Target, a DUF952 domain-containing protein from Gammaproteobacteria: MKKLYHIVNKSELETILQTQEYTPASLGSEGFVHLAYYEQLQTIISQFFVAATGVCLLEIDPNKLNFEVKNEAPAGIENDGNLYPHLYGPLQTRAVSRVYELTIDSQGNFQEDELEVKLF

Starting design, a 65-residue minibinder: MDEEKFERGMEVIRALRRDDPDAYIQILISKAQGGKRPTLGFESQEEAKEFLAEARRTIAEEDAQ

Computed backbone of the complex, before any changes:
């Protein structure tokens, strides 16, 4: 199964990774957690994160999730004709396989730098 | 969008980037992934999305100088 990705603020990493499950605000307000496949990251970054700092990715193993992932029309980004993965429940932090910090330039190009963090 | 509205939103965004960069990144993440709408003075989600798309380009141009 393809890996999934979730964007988080670097300042929240410690709090997220110290708990067994993570409930971002979208779960309460929209009913699901926003995820993305790797190839969808460029579109998201280009729309929202050009030249941003402190942006991290959680790499997620879908085999370790406890709730359904549905591929649905995007809710945050402009509809580009593609479906995006939505997780209908809390994100189990044991499903996080790697964490990256992004370096994002003024054109929206990005590079991942793997962070050494304690994972479950 | 109204140029005056855009400039007021930019003033808010520039202040957040300067004074509270964590809050700025959280606004970006919230628009992309989670769920609460920014209160940048805009009346609709479409207007706020248009603002942030244009705002990030403006900021990127300023940072490249």
């Amino acid at each position: 199964m393809k890996k999934l990705y979730h964007i988080v603020n670097k300042s929240e990493l410690e709090t997220i990774l110290q708990t067994q499950e993570y409930t971002p605000a979208s779960l309460g307000s929209e009913g699901f957690v926003h995820l993305a496949y790797y190839e969808q990251l460029q579109t998201i970054i280009s729309q929202f994160f050009v030249a941003a700092t402190g942006v991290c990715l959680l790499e997620i193993d879908p085999n370790k999730l406890n709730f359904e992932v549905k591929n649905e029309a995007p809710a945050g980004i402009e509809n580009d004709g593609n479906l995006y993965p939505h997780l209908y429940g809390p994100l189990q932090t044991r499903a996080v396989s790697r964490v990256y910090e992004l370096t994002i330039d003024s054109q929206g190009n990005f590079q991942e730098d793997e962070l050494e963090v304690k994972l479950f | 969008m109204d140029e005056e509205k855009f400039e007021r939103g930019m003033e808010v965004i520039r202040a957040l980037r300067r004074d509270d960069p964590d809050a700025y990144i959280q606004i970006l993440i919230s628009k992309a992934q989670g769920g609460k709408r920014p209160t940048l003075g805009f009346e609709s989600q479409e207007e706020a999305k248009e603002f942030l798309a244009e705002a990030r380009r403006t900021i990127a141009e300023e940072d490249a100088q």

The site on the target includes a strand running from His6 to Asn9, with Glu12, Glu30 and His34 nearby. It continues over a helix bearing Ser46, Gln47 and Phe48, and over loops spanning Phe49 to Gly54 and Ala75 to Glu78. The starting design has no reliably modelled position on this surface.

All effects on binding described here, like the structures behind them, are computed rather than measured. Each step makes one mutation in the parent sequence, the best binder so far, and is judged against it.

## Step 1: Gln33Trp

Q: Binder Gln33 lies in helix 2, with its contacts unknown. What happens when it becomes a bulky tryptophan?

A: The mutation is predicted to weaken binding and is dropped. The binder still has no dependable placement, so contacts cannot explain why.

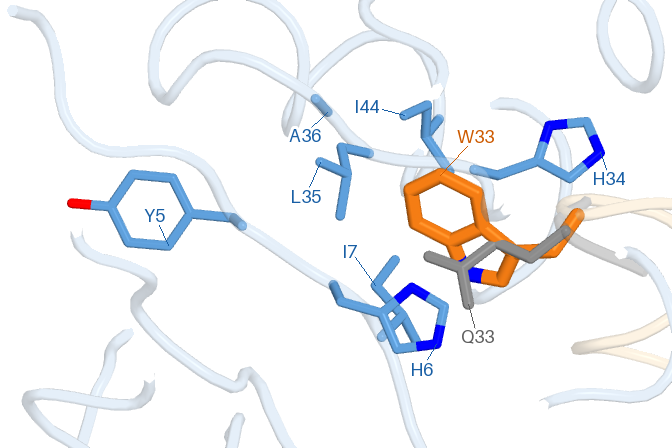
Gln33Trp near target Ile7, His34 and Ile44, with the old side chain gray, the new one orange and target residues blue. Only one of the repeated predictions is pictured each time, with dashes for its possible hydrogen bonds; a bond that most other predictions lack is treated as absent in the text.

## Step 2: Gln33Phe

Q: How does phenylalanine, a smaller and wholly nonpolar aromatic, fare in place of the same glutamine?

A: It too is predicted to weaken binding, and Gln33 stays. Losing the polar amide may matter, but the complex is too uncertain to tell.

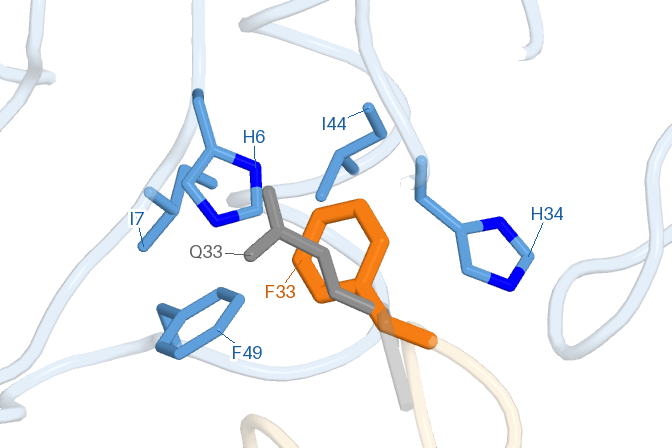
Gln33Phe with target Ile7, His34 and Phe49.

## Step 3: Gln33His

Q: Histidine combines a ring with nitrogens that can form hydrogen bonds. What does it do in place of binder Gln33?

A: Predicted binding weakens, so the parent sequence stands. The binder's position remains unresolved, and polar atoms alone seem insufficient to replace glutamine.

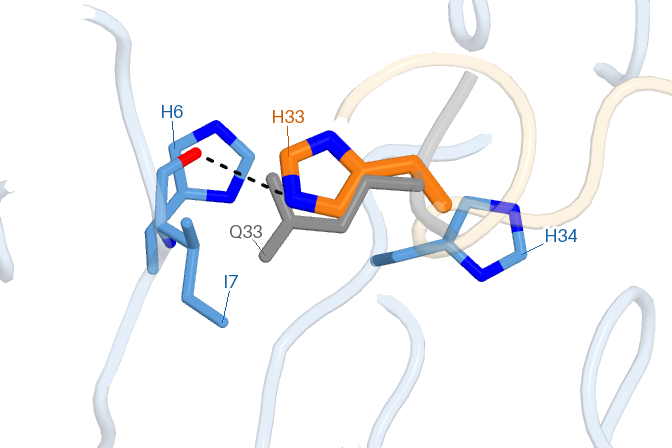
Gln33His with target His6, Ile7 and His34.

## Step 4: Gln26Asp

Q: Binder Gln26, also in helix 2, has no established partners. What follows from a shorter, negatively charged aspartate?

A: This mutation is predicted to strengthen binding and enters the parent sequence. The binder now takes a well-defined position, with Asp26 hydrogen bonded to target Asn9. Target Glu12 puts a like charge close by, so the bond presumably outweighs some repulsion.

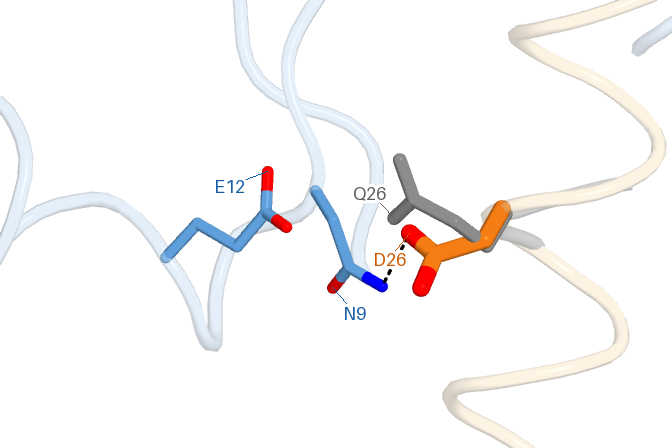
Gln26Asp with target Asn9 and Glu12.

## Step 5: Ala32Leu

Q: Ala32 in binder helix 2 rests against target Phe48 and Phe49. How does a larger hydrophobic residue, leucine, suit these rings?

A: Leucine is predicted to weaken binding and is set aside. The binder can no longer be placed reliably. Alanine's methyl group may already fill the available space.

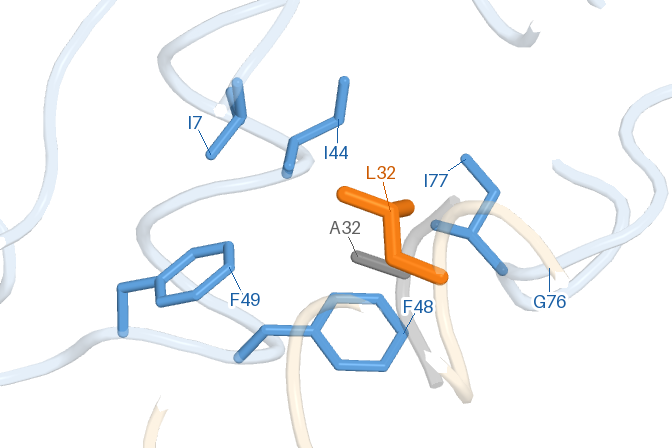
Ala32Leu with target Ile44, Phe48 and Phe49.

## Step 6: Gln33Ser

Q: In the current parent sequence, Gln33 hydrogen bonds to the backbone of target Ile7 and lies against Ile7 and His34, while its own backbone bonds to His34. What if it becomes a small, polar serine?

A: Predicted binding weakens sharply, and glutamine is retained. No clear binding arrangement survives. Serine is probably too short to supply the same packing or reach the Ile7 backbone.

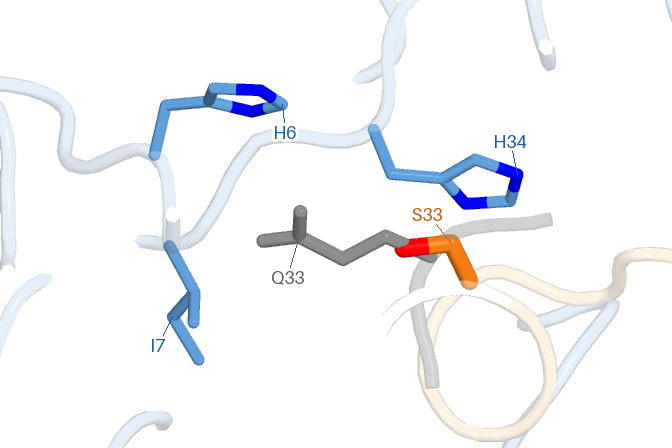
Gln33Ser with target His6, Ile7 and His34.

## Step 7: Gln33Tyr

Q: Tyrosine offers a long aromatic side chain tipped with a hydroxyl. How does it compare with binder Gln33 against target Ile7 and His34?

A: It is predicted to weaken binding and is not kept. The modelled placement is uncertain, though a rigid ring may fit less readily than a flexible amide side chain.

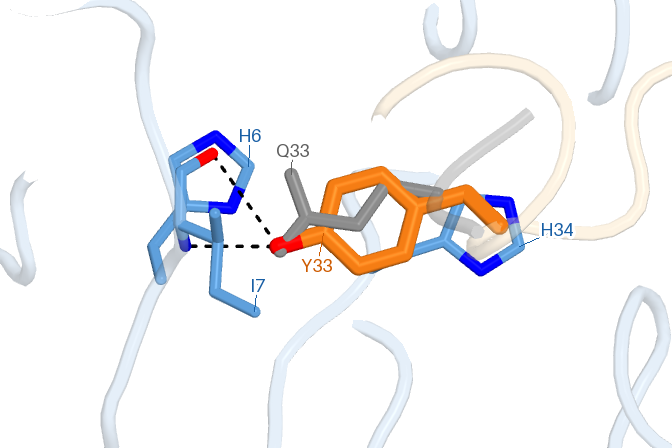
Gln33Tyr with target His6, Ile7 and His34.

## Step 8: Gly34Arg

Q: Gly34, in the binder loop after helix 2, only grazes target Ser26, Glu30 and His34. What does a positively charged arginine do here?

A: Binding is predicted to weaken greatly, so glycine stays. The variant has no trustworthy position on the target. Despite the nearby acid, the loop may need glycine's small size or backbone freedom.

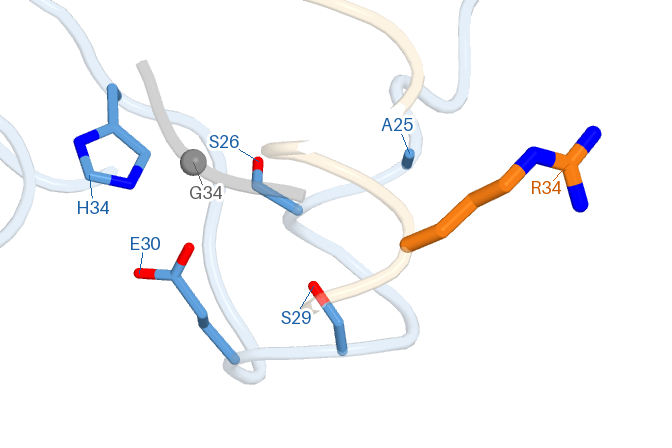
Gly34Arg, overlaid on the parent sequence's pose, with target Ser26, Glu30 and His34.

## Step 9: Asp26Arg

Q: Binder Asp26 bonds to target Asn9 and sits near the negative Glu12. What comes of reversing its charge with arginine?

A: A large loss of binding is predicted, and Asp26 remains. The complex becomes ill-defined. A short hydrogen bond acceptor facing Asn9 seems to matter more than complementing the charge of Glu12.

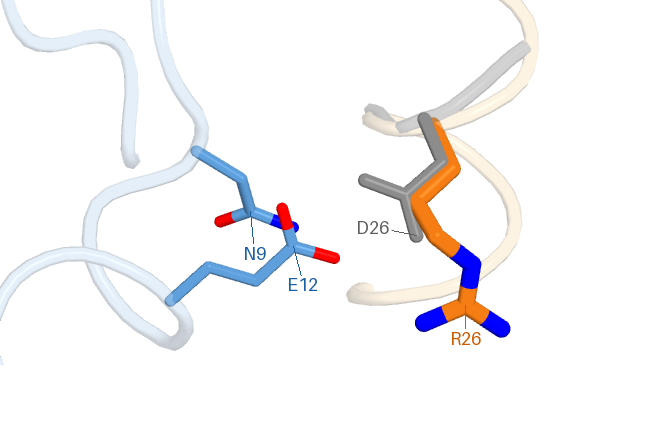
Asp26Arg with target Asn9 and Glu12.

## Step 10: Gly35Ala

Q: The backbone of binder loop residue Gly35 hydrogen bonds to target Glu30. What is the effect of adding a methyl group with alanine?

A: The mutation is predicted to weaken binding severely and is discarded. The binder loses its defined placement. Glycine may permit a turn that alanine strains, or the methyl may crowd the target.

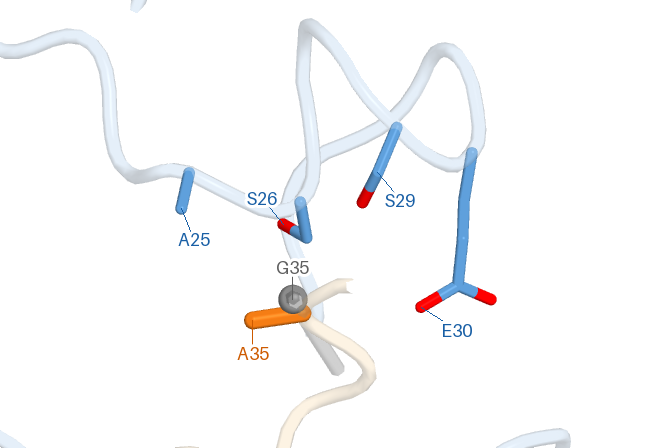
Gly35Ala with target Ser26, Ser29 and Glu30.

## Step 11: Ala53Gln

Q: Ala53 in binder helix 3 makes only faint contact with target Gln47. What happens with a longer, polar glutamine?

A: Predicted binding strengthens, and Gln53 joins the parent sequence. It packs against Gln47, which suggests that its extra length closes a gap.

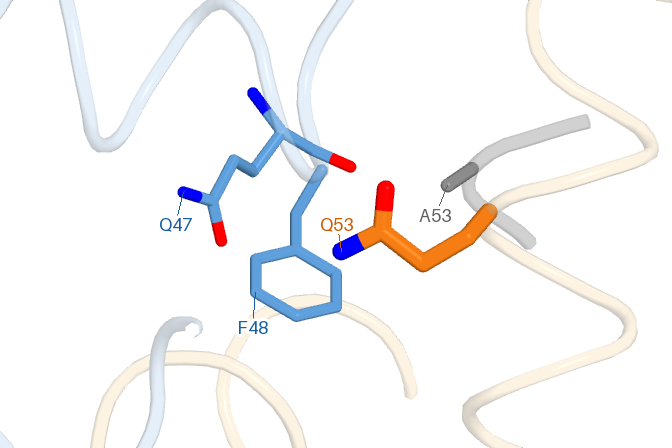
Ala53Gln with target Gln47 and Phe48.

## Step 12: Gln33Tyr

Q: With Gln53 in place, binder Gln33 still packs and bonds with target Ile7 and His34. How does tyrosine at position 33 fare in this background?

A: Once more it is predicted to weaken binding, and Gln33 stays. This time the contacts can be read: Tyr33 keeps both hydrogen bonds but packs against target His6 and His34, leaving Ile7. Elsewhere, binder Arg56 moves its hydrogen bond from the backbone of target Ser46 to that of Val50 and meets Ala52. The ring may shift the binder into a poorer fit.

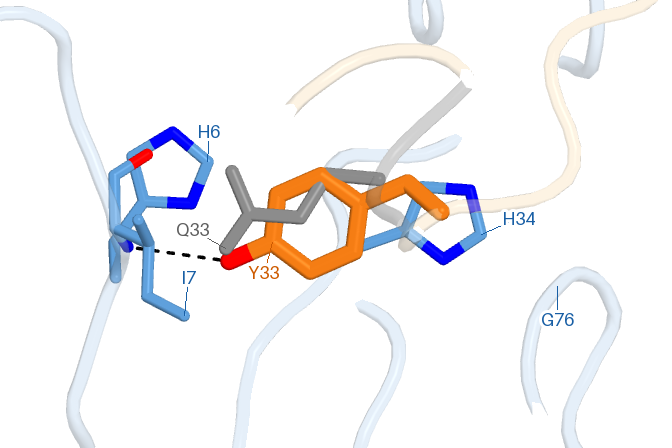
Gln33Tyr with target His6, Ile7, His34 and Gly76.

## Step 13: Arg56Ala

Q: Arg56 in binder helix 3 bonds to the backbone of target Ser46 and leans on Gln47. What does trimming it to alanine do?

A: Predicted binding is essentially unchanged, and the parent sequence keeps Arg56. Ala56 merely brushes target Val50, so arginine's contacts apparently bring little net benefit.

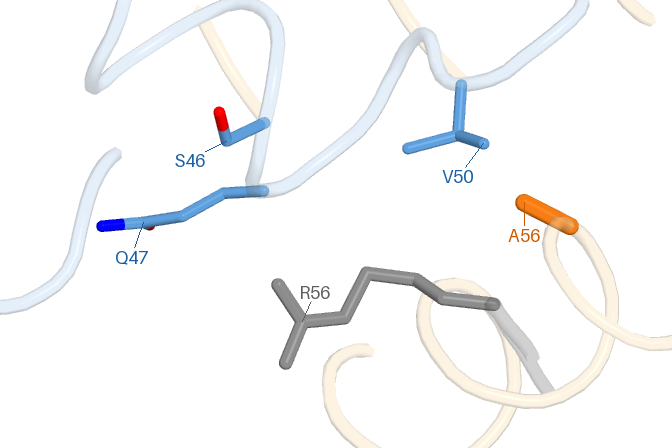
Arg56Ala with target Ser46, Gln47 and Val50.

## Step 14: Gln53His

Q: Binder Gln53 lies against target Gln47. How does a histidine ring compare?

A: The prediction stays about level, so Gln53 is retained. His53 hardly reaches Gln47, and packing there does not by itself explain the result.

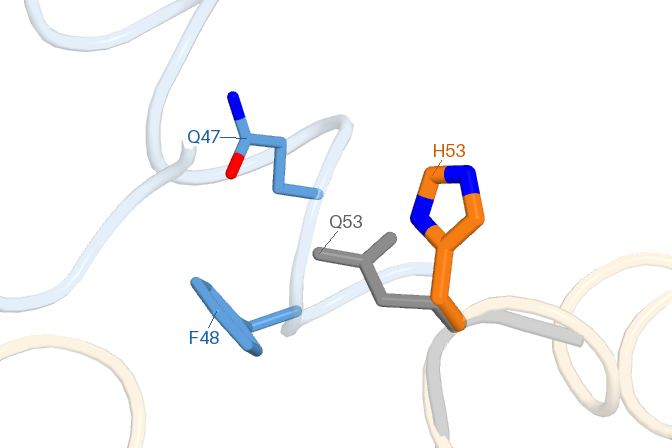
Gln53His with target Gln47 and Phe48.

## Step 15: Gln53Arg

Q: What if binder Gln53, still resting on target Gln47, becomes a longer, positively charged arginine?

A: Arginine is predicted to strengthen binding and is carried forward. It keeps the packing, hydrogen bonds to Gln47 and forms a salt bridge with target Glu78. Binder Lys49 also gains a bond to the backbone of target Ala75, and binder Leu52 meets target Phe48. Reach combined with a complementary charge is the likely advantage.

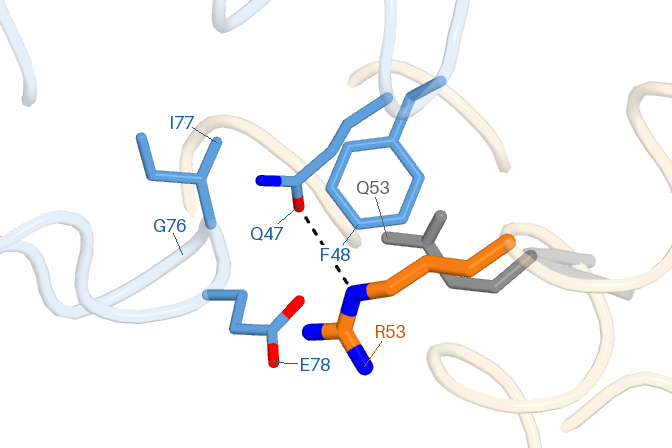
Gln53Arg with target Gln47, Phe48 and Glu78.

## Step 16: Lys31Tyr

Q: Lys31 in binder helix 2 lies against target Phe48. What results from exchanging this flexible, charged residue for tyrosine?

A: The mutation is predicted to strengthen binding greatly, and it is kept. Tyr31 contacts the same Phe48, where a broad aromatic ring plausibly packs better than a slender lysine. Elsewhere, binder Arg37 gains a salt bridge with target Glu30, while the hydrogen bonds from binder Lys49 to target Ala75 and from binder Arg53 to target Gln47 disappear. The gain may therefore be more than local.

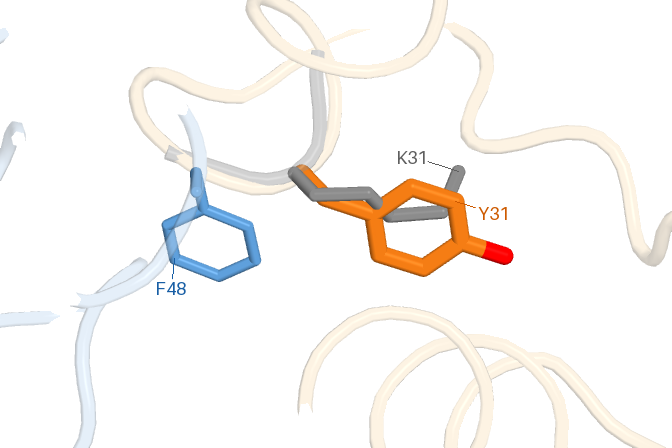
Lys31Tyr with target Phe48.

## What the target asks of a binder

The best design overall carries Gln26Asp, Lys31Tyr and Ala53Arg. It has a confidently modelled interface and is predicted to bind far more strongly than the start.

Its sequence: MDEEKFERGMEVIRALRRDDPDAYIDILISYAQGGKRPTLGFESQEEAKEFLREARRTIAEEDAQ

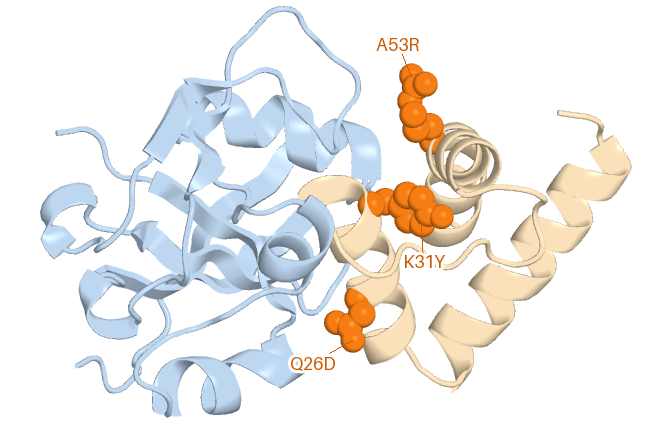
The whole final complex, with the target pale blue, the binder pale orange and the side chains that differ from the start as orange spheres.

The predictions favor a binder whose helix 2 covers target Phe48 and Phe49, with tyrosine at position 31, a small alanine at 32, and hydrophobic Leu28 and Ile29 alongside, although these last two are untested. Along the target strand, they favor a short aspartate at binder position 26 to bond with Asn9, and glutamine at 33 to reach Ile7 and His34.

In the binder loop, the preference is for glycines at 34 and 35, near where binder Arg37 pairs with target Glu30. On helix 3, a long, positive side chain at 53 suits target Glu78, while position 56 tolerates alanine.

The predictions argue against aromatic rings or serine at binder position 33, leucine at 32, arginine at 26 or 34, and even alanine at 35. At these positions, size and geometry appear to count for more than added hydrophobic surface or an opposite charge nearby.